# Fitting a nanobody to a SiaC family domain

An aspartate on one of the target's strands accepts hydrogen bonds directly from the backbone of a nanobody loop. The target is a SiaC family regulatory phosphoprotein domain-containing protein from unclassified Candidatus Cloacimonadota. Every structure here is a computed model, and every binding outcome is predicted rather than measured.

Target sequence: MEPYILTATKYTPYIELDLNMGTLKIIGDSYPENALELYQPLFTKIDVYFAEKIQILDIYLQIDYLNTSSSKMLIDFFTKLSEYFDKGNQISAIWKYPEDDEDYREQCMMFLEEAHFPYQLVGSAY

Starting nanobody: DVQLVESGGGLVQPGGSLRLSCAASESILKYGMMAWYRQGPGEQRELVAVIIGEDLPIYADSVKGRFTISRDNAKNMVYLLMSNLRPEDTAVYYCNRFNRGPWGQGTQVTVSS

Backbone model:
Amino acid sequence: MEPYILTATKYTPYIELDLNMGTLKIIGDSYPENALELYQPLFTKIDVYFAEKIQILDIYLQIDYLNTSSSKMLIDFFTKLSEYFDKGNQISAIWKYPEDDEDYREQCMMFLEEAHFPYQLVGSAY
Amino acid sequence: DVQLVESGGGLVQPGGSLRLSCAASESILKYGMMAWYRQGPGEQRELVAVIIGEDLPIYADSVKGRFTISRDNAKNMVYLLMSNLRPEDTAVYYCNRFNRGPWGQGTQVTVSS
Repeated sequence: MEPYILTATKYTPYIELDLNMGTLKIIGDSYPENALELYQPLFTKIDVYFAEKIQILDIYLQIDYLNTSSSKMLIDFFTKLSEYFDKGNQISAIWKYPEDDEDYREQCMMFLEEAHFPYQLVGSAY
Repeated sequence: DVQLVESGGGLVQPGGSLRLSCAASESILKYGMMAWYRQGPGEQRELVAVIIGEDLPIYADSVKGRFTISRDNAKNMVYLLMSNLRPEDTAVYYCNRFNRGPWGQGTQVTVSS
């Protein structure tokens, strides 16, 4: 099973979904012109992954900027992940952020405050 | 639930090195995050390092540059190589899958002159 990989661009993050290890990595800034086009293929693969049996997904996020459309896509995604978690799937997330950016830390918390799955925000010095 | 057994702790002088091992009772290939935590006397358990996928490590600032996390999926092992140890590194060290019980007994590391 080959991982699903999108290489980063100036406007879009690196995305890696490795279903052998059950990992999702999203690294970089996200301000695409069409967030649906960027994220929907990924979300469809994840919906298929959880459709047949109980699965494990460990998620790593290192996103320093999200435009409004990307934010809406990720909020909907985290809602869906919480539904999968409630069905017994094992889901966890780490979100690494620049530790001196309190406004961004609060934004990350807003994404995660309704999450049903375990998560951790990790501040890091750049 | 996977059983994780920590080993390799001991008494070491400041500036010394130790390598901690975490042996898993089953394949860890499907566990995308494996982590080391530590708990000092009277303190809360804290994250020390996590390895994400096969090769992406994240470290607490207090250990960055001194500790190295790695995993060997073929042997179902996770390692923590600790270098330039300091007295404040004294703690019980635990291996875990990102704060998902059960916790093992841990392995004691004591850094003292």

Numbering is sequential along each chain and follows no antibody scheme. All mutations are in the nanobody, whose binding loops are CDR1, CDR2 and CDR3. Each variant is built on, and compared with, the best design so far: the current lead.

## 1. N99L

Problem: How does N99L, in CDR3, affect recognition of the target?

Solution: Predicted recognition improves. N99 has no stable partner, whereas leucine rests against target P118 and Y119. This nonpolar patch probably repays the losses nearby: binder F98 leaves target S92 and A93, and binder R100 loses its hydrogen bond to that serine. N99L is carried forward.

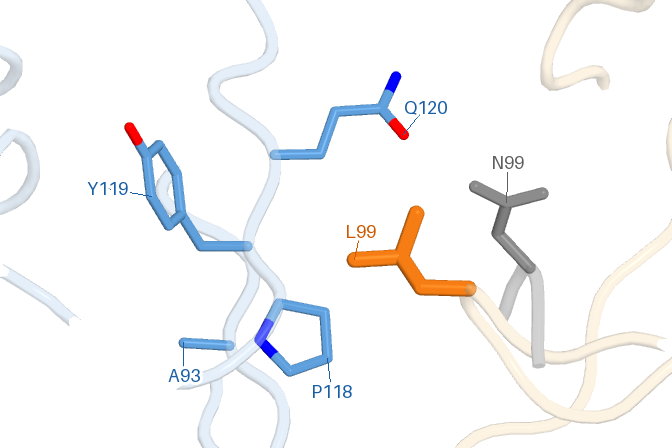
N99L is shown with the old side chain in gray, the new in orange, and target A93, P118, Y119 and Q120 in blue. In every panel, a dashed line is a polar contact in that particular model; a bond that most other predictions lack is treated as absent in the text.

## 2. Y31L

Problem: Does Y31L, in CDR1, compromise binding relative to the current lead?

Solution: Yes, it compromises predicted binding. Tyrosine lies against target I56, while leucine only grazes target M21 and D58, and binder E54 loses its contact with that methionine. The shorter side chain seems unable to replace the ring's broad surface.

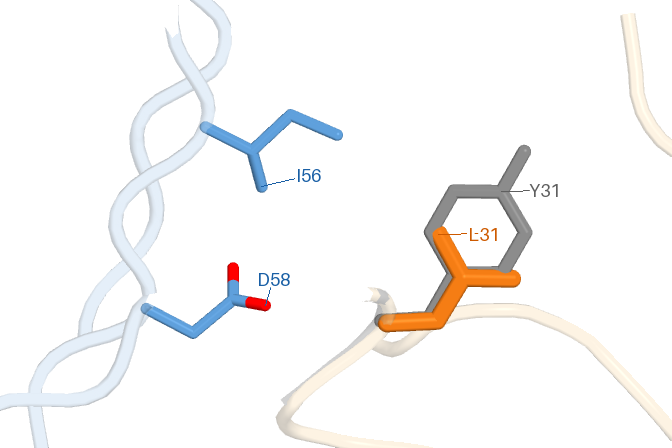
Y31L appears beside target I56 and D58.

## 3. G32D

Problem: Would G32D, in CDR1, be a gain or a loss for binding?

Solution: A large predicted loss. The glycine backbone hydrogen-bonds to target D58, but the variant has no reliable modelled placement. Plausibly, aspartate crowds this close approach and brings two negative charges together.

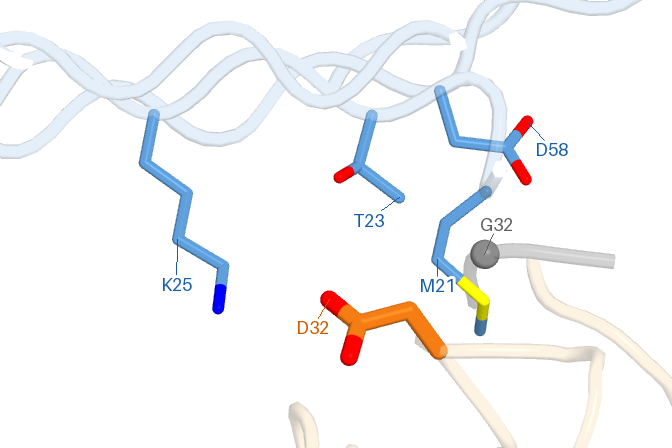
G32D is drawn with target M21, T23, K25 and D58.

## 4. L29F

Problem: Does L29F, in CDR1, help or hurt?

Solution: It hurts predicted binding badly. Leucine brushes target N20 and M21, whereas phenylalanine finds no lasting contact, and binder E54 comes away from target M21. The bulky ring may disturb the loop's shape.

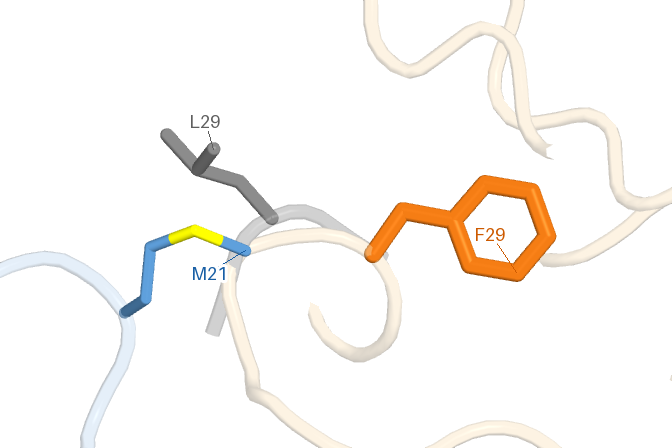
L29F is shown near target M21.

## 5. I58G

Problem: Suppose someone swaps in I58G, in CDR2. Is that an upgrade?

Solution: No, a steep predicted downgrade. Isoleucine leans on the ring of target Y60, and glycine holds no contact. Removing the side chain probably costs hydrophobic packing and may also loosen the backbone.

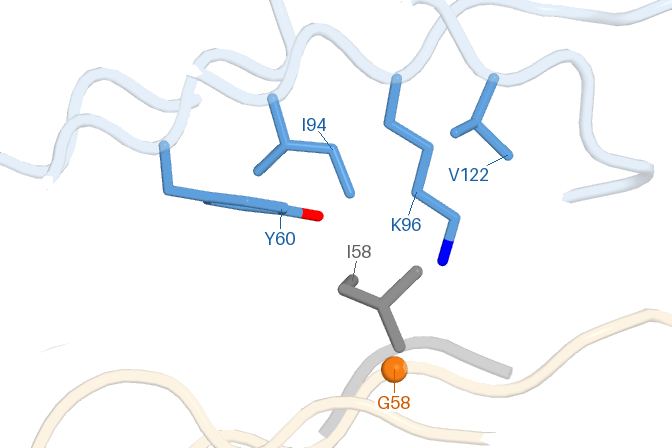
I58G appears with target Y60, I94, K96 and V122.

## 6. F98Y

Problem: What affinity change is expected for F98Y, in CDR3?

Solution: A large decrease is expected. Phenylalanine sits against target I94 and Q120. Tyrosine keeps the first contact and turns the second into a hydrogen bond, which may not repay the cost of taking a hydroxyl out of water.

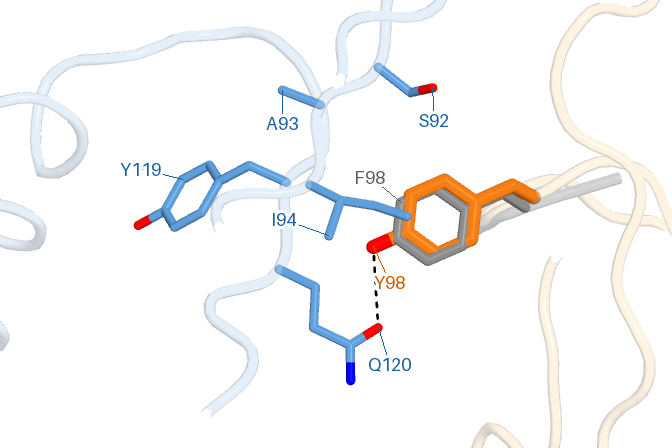
F98Y is drawn among target S92, A93, I94, Y119 and Q120.

## 7. G32P

Problem: What does G32P, in CDR1, do to recognition?

Solution: Predicted recognition suffers greatly, and no trustworthy arrangement of the complex emerges. Proline lacks a backbone amide hydrogen and restricts the loop's shape. Either feature could spoil the hydrogen bond that glycine makes to target D58.

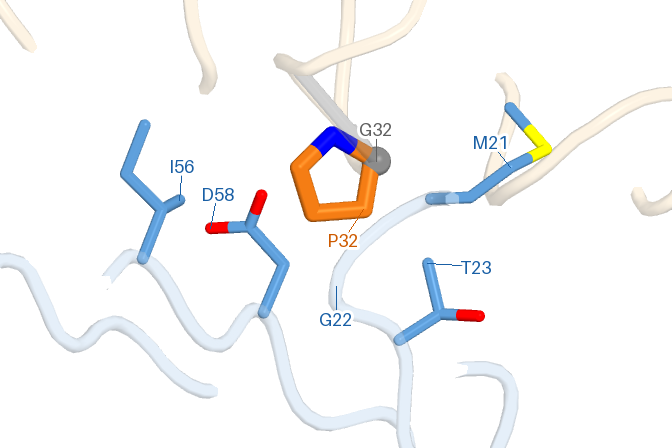
G32P is laid onto the earlier design's pose, with target M21, T23, I56 and D58.

## 8. G53R

Problem: Does G53R, in CDR2, compromise binding?

Solution: Yes, severely, in the prediction. Glycine only skims target M21 and T23. Arginine presses against both and target D18, and forms salt bridges with target E16 and D18, though it nears the positive target K25. Binder D55 pairs with that lysine, and binder L47 meets target Q120.

However, binder M33 loses its backbone bond to target D58, and binder E54 leaves target M21. The new contacts may come at the price of unseating CDR1.

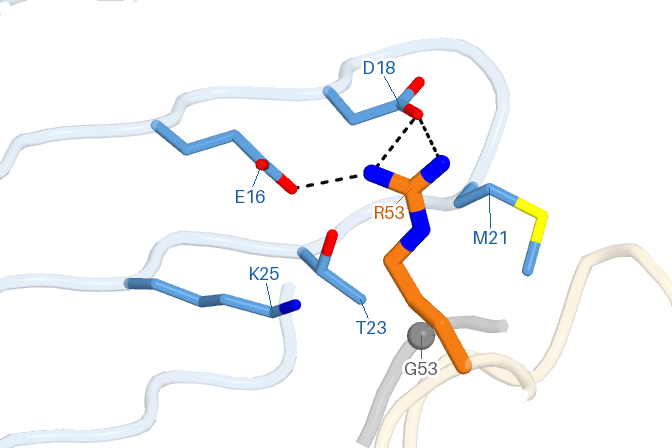
G53R appears with target E16, D18, M21, T23 and K25.

## 9. I58L

Problem: Would I58L, in CDR2, be a gain or a loss?

Solution: A predicted gain. Isoleucine contacts target Y60, whereas leucine settles against target I94, K96 and V122. Moving the branch one carbon outward apparently suits this patch, formed by two hydrophobic side chains and, presumably, the lysine's hydrocarbon stem. I58L joins N99L in the current lead.

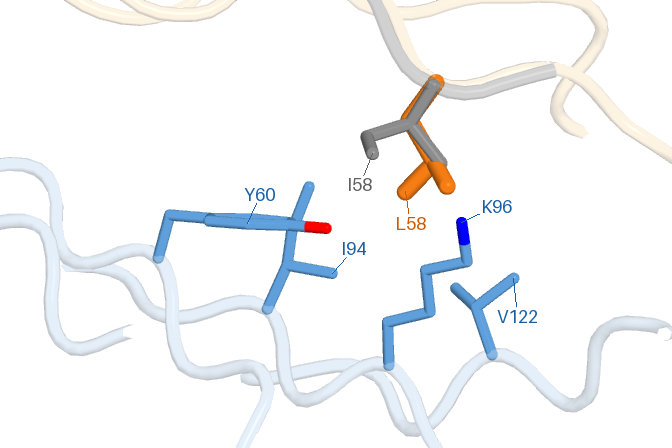
I58L is shown with target Y60, I94, K96 and V122.

## 10. M33F

Problem: Does M33F, in CDR1, help or hurt?

Solution: It hurts predicted binding. Phenylalanine keeps methionine's backbone bond to target D58 and its packing against target D58 and I94, adding target I59, Y60, S92 and A93. Binder D61 gains contacts with target S124 and A125, and binder R100 with target I91.

Yet binder G32 loses a backbone hydrogen bond with target M21, and binder L58 leaves target I94. The rigid ring may displace contacts worth more than those it adds.

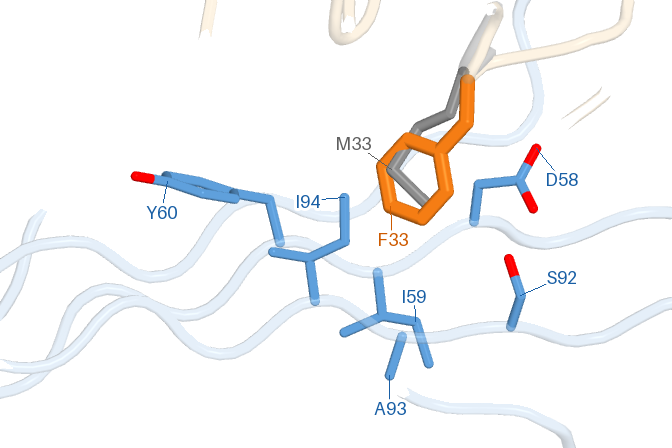
M33F is drawn among target D58, I59, Y60, S92, A93 and I94.

## 11. L29F

Problem: Suppose L29F enters CDR1 now that the current lead carries I58L. Is that an upgrade?

Solution: No, a predicted downgrade. Leucine's faint contact with target N20 and M21 disappears again, although binder R100 gains a salt bridge to target D58. These contacts do not readily explain the decline.

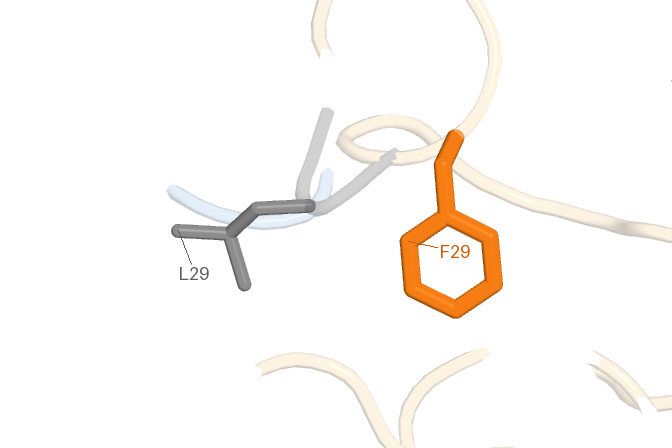
L29F is shown with the old binder laid onto the new pose and no target residue close enough to draw.

## 12. L56K

Problem: What is the expected affinity change for L56K, in CDR2?

Solution: A sharp predicted decrease. Leucine lies across target K25 and Y60, and the lysine variant cannot be placed with confidence. A likely cause is the exchange of a hydrophobic contact for a positive charge beside the target's own lysine.

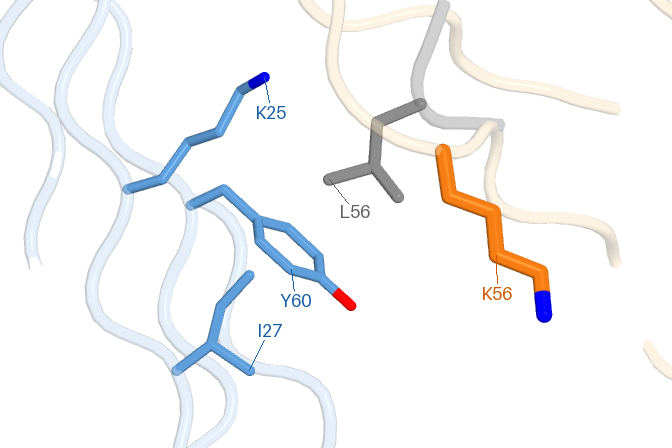
L56K is laid onto the earlier design's pose, beside target K25, I27 and Y60.

## 13. L29S

Problem: How does recognition respond to L29S, in CDR1?

Solution: Predicted recognition looks essentially the same. Serine grazes target N20 and M21 as leucine does, and binder R100 gains a hydrogen bond to the backbone of target I91. Position 29 seems to tolerate shrinking better than added bulk. The current lead keeps leucine.

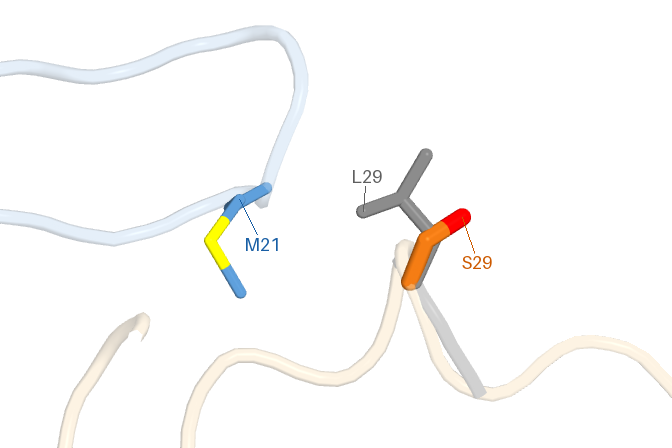
L29S appears near target M21.

## 14. L58P

Problem: Does L58P, in CDR2, compromise binding relative to the current lead?

Solution: Yes, predicted binding falls steeply. Proline touches target Y60 in place of target I94, K96 and V122. Binder L56 leaves target K25 and Y60, and binder G32 loses its bond to target D58. New contacts from binder L47 to target Q120, and binder F98 to target S92 and A93, do not compensate. Proline probably distorts the backbone and shifts the interface.

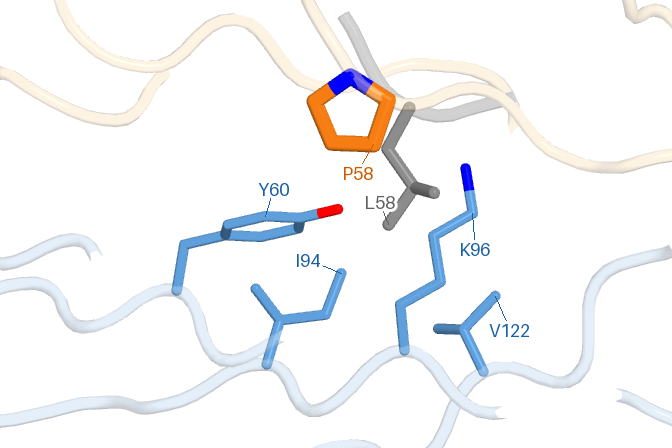
L58P is drawn with target Y60, I94, K96 and V122.

## 15. G53D

Problem: Would G53D, in CDR2, be a gain or a loss?

Solution: A heavy predicted loss. Where glycine skims target M21 and T23, aspartate forms a salt bridge with target K25 but approaches the negative target E16. Binder R100 gains bonds to target D58 and Q90, while binder Y31 leaves target I56 and binder G32 loses its bond to target D58. Both charges at position 53 disrupt CDR1 contacts, suggesting a need for glycine's size or flexibility.

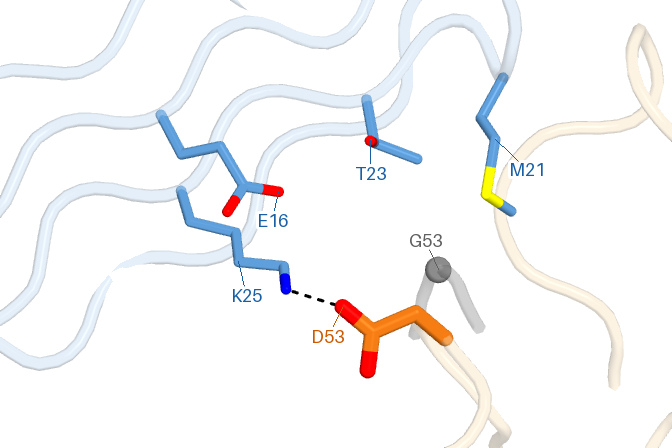
G53D appears with target E16, M21, T23 and K25.

## 16. Y31N

Problem: Does Y31N, in CDR1, help or hurt?

Solution: It hurts greatly in the prediction. Tyrosine's packing against target I56 gives way to glancing contacts with target M21, I56 and D58. Binder R97 loses its hydrogen bond to target Q90, though binder R100 bonds to target D58 and Q90. As with leucine, the missing ring is the likely cause.

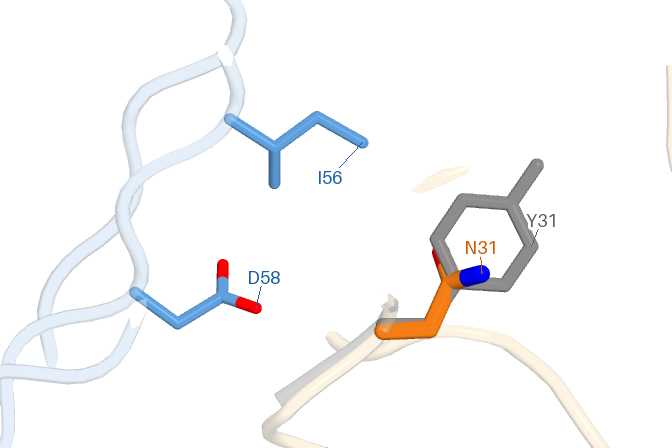
Y31N is shown beside target I56 and D58.

## 17. I52M

Problem: Suppose someone swaps in I52M, in CDR2. Is that an upgrade?

Solution: No, a major predicted downgrade. Methionine retains isoleucine's contacts with target K25 and Y60 and adds target T23, D58 and I59, but the backbone bond between binder G32 and target M21 disappears. The longer chain may wedge into space that CDR1 needs.

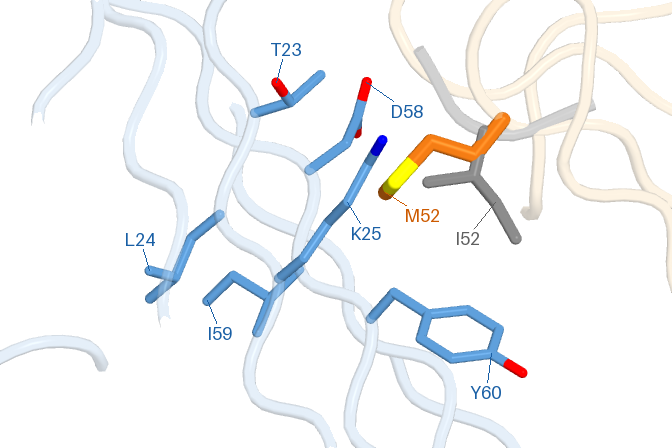
I52M is drawn among target T23, K25, D58, I59 and Y60.

## 18. F98Y

Problem: What affinity change is expected for F98Y, in CDR3, with I58L now present?

Solution: A predicted decrease. Contact with target I94 again survives, and a hydrogen bond replaces packing against target Q120. Seeing this in both backgrounds suggests that the spot prefers a nonpolar ring tip.

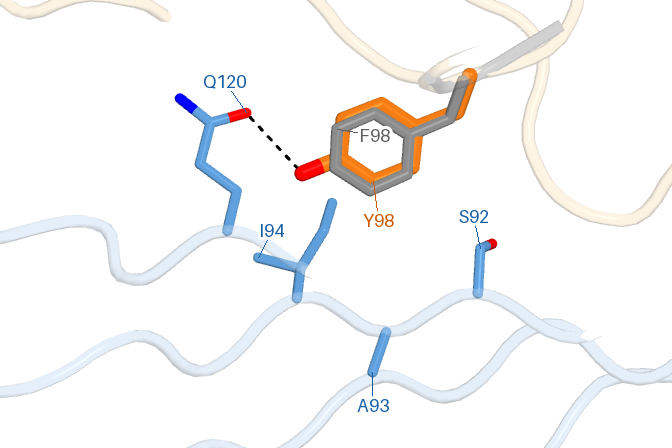
F98Y appears with target S92, A93, I94 and Q120.

## 19. R100W

Problem: What is the effect of R100W, in CDR3, on recognition?

Solution: Predicted recognition is about unchanged. Arginine rests against target Q90, and tryptophan extends that contact to target I91 and P118. The contacts do not explain why the extra surface brings no clear benefit. The current lead keeps arginine.

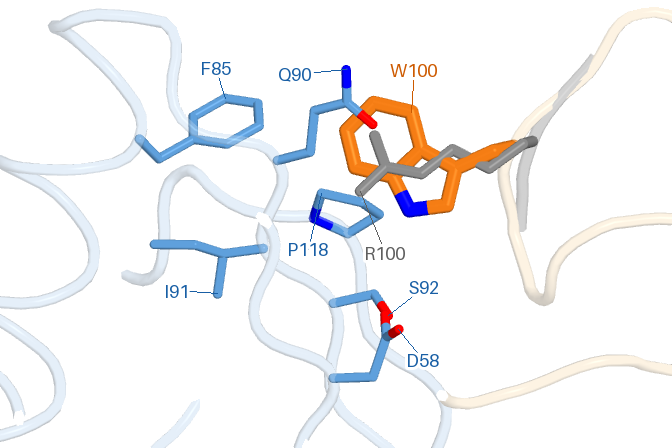
R100W is shown with target residues including Q90, I91, S92 and P118.

## What this target wants

The best design carries I58L and N99L and is predicted to bind far better than the starting nanobody, with a confidently modelled interface.

Final sequence: DVQLVESGGGLVQPGGSLRLSCAASESILKYGMMAWYRQGPGEQRELVAVIIGEDLPLYADSVKGRFTISRDNAKNMVYLLMSNLRPEDTAVYYCNRFLRGPWGQGTQVTVSS

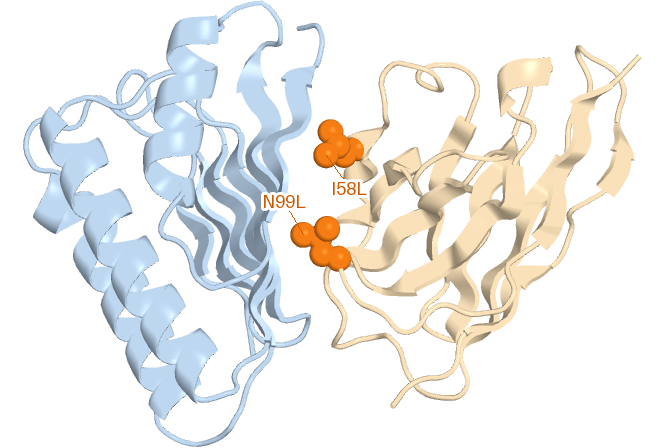
The whole final complex shows the target in pale blue, the binder in pale orange, and the I58L and N99L side chains as orange spheres.

The predictions favor a close backbone fit in CDR1. Binder G32 and M33 hydrogen-bond to target D58, and the glycine also bonds to the backbone of target M21. The preferred residues are glycine at binder position 32, flexible methionine at 33, and tyrosine at 31 to cover target I56.

Around this anchor, they favor nonpolar side chains of the proper shape: binder I52 and L56 against target K25 and Y60, binder L58 against target I94, K96 and V122, binder F98 against target I94 and Q120, and binder L99 against target P118 and Y119. The binder tolerates serine at 29 and tryptophan at 100.

The predictions disfavor proline at binder positions 32 and 58, glycine at 58, and the charges tried at 32, 53 and 56. They also disfavor phenylalanine at 29 or 33, methionine at 52, and a ring hydroxyl at 98. Every variant that adds contacts while giving up a CDR1 backbone hydrogen bond is predicted to bind worse.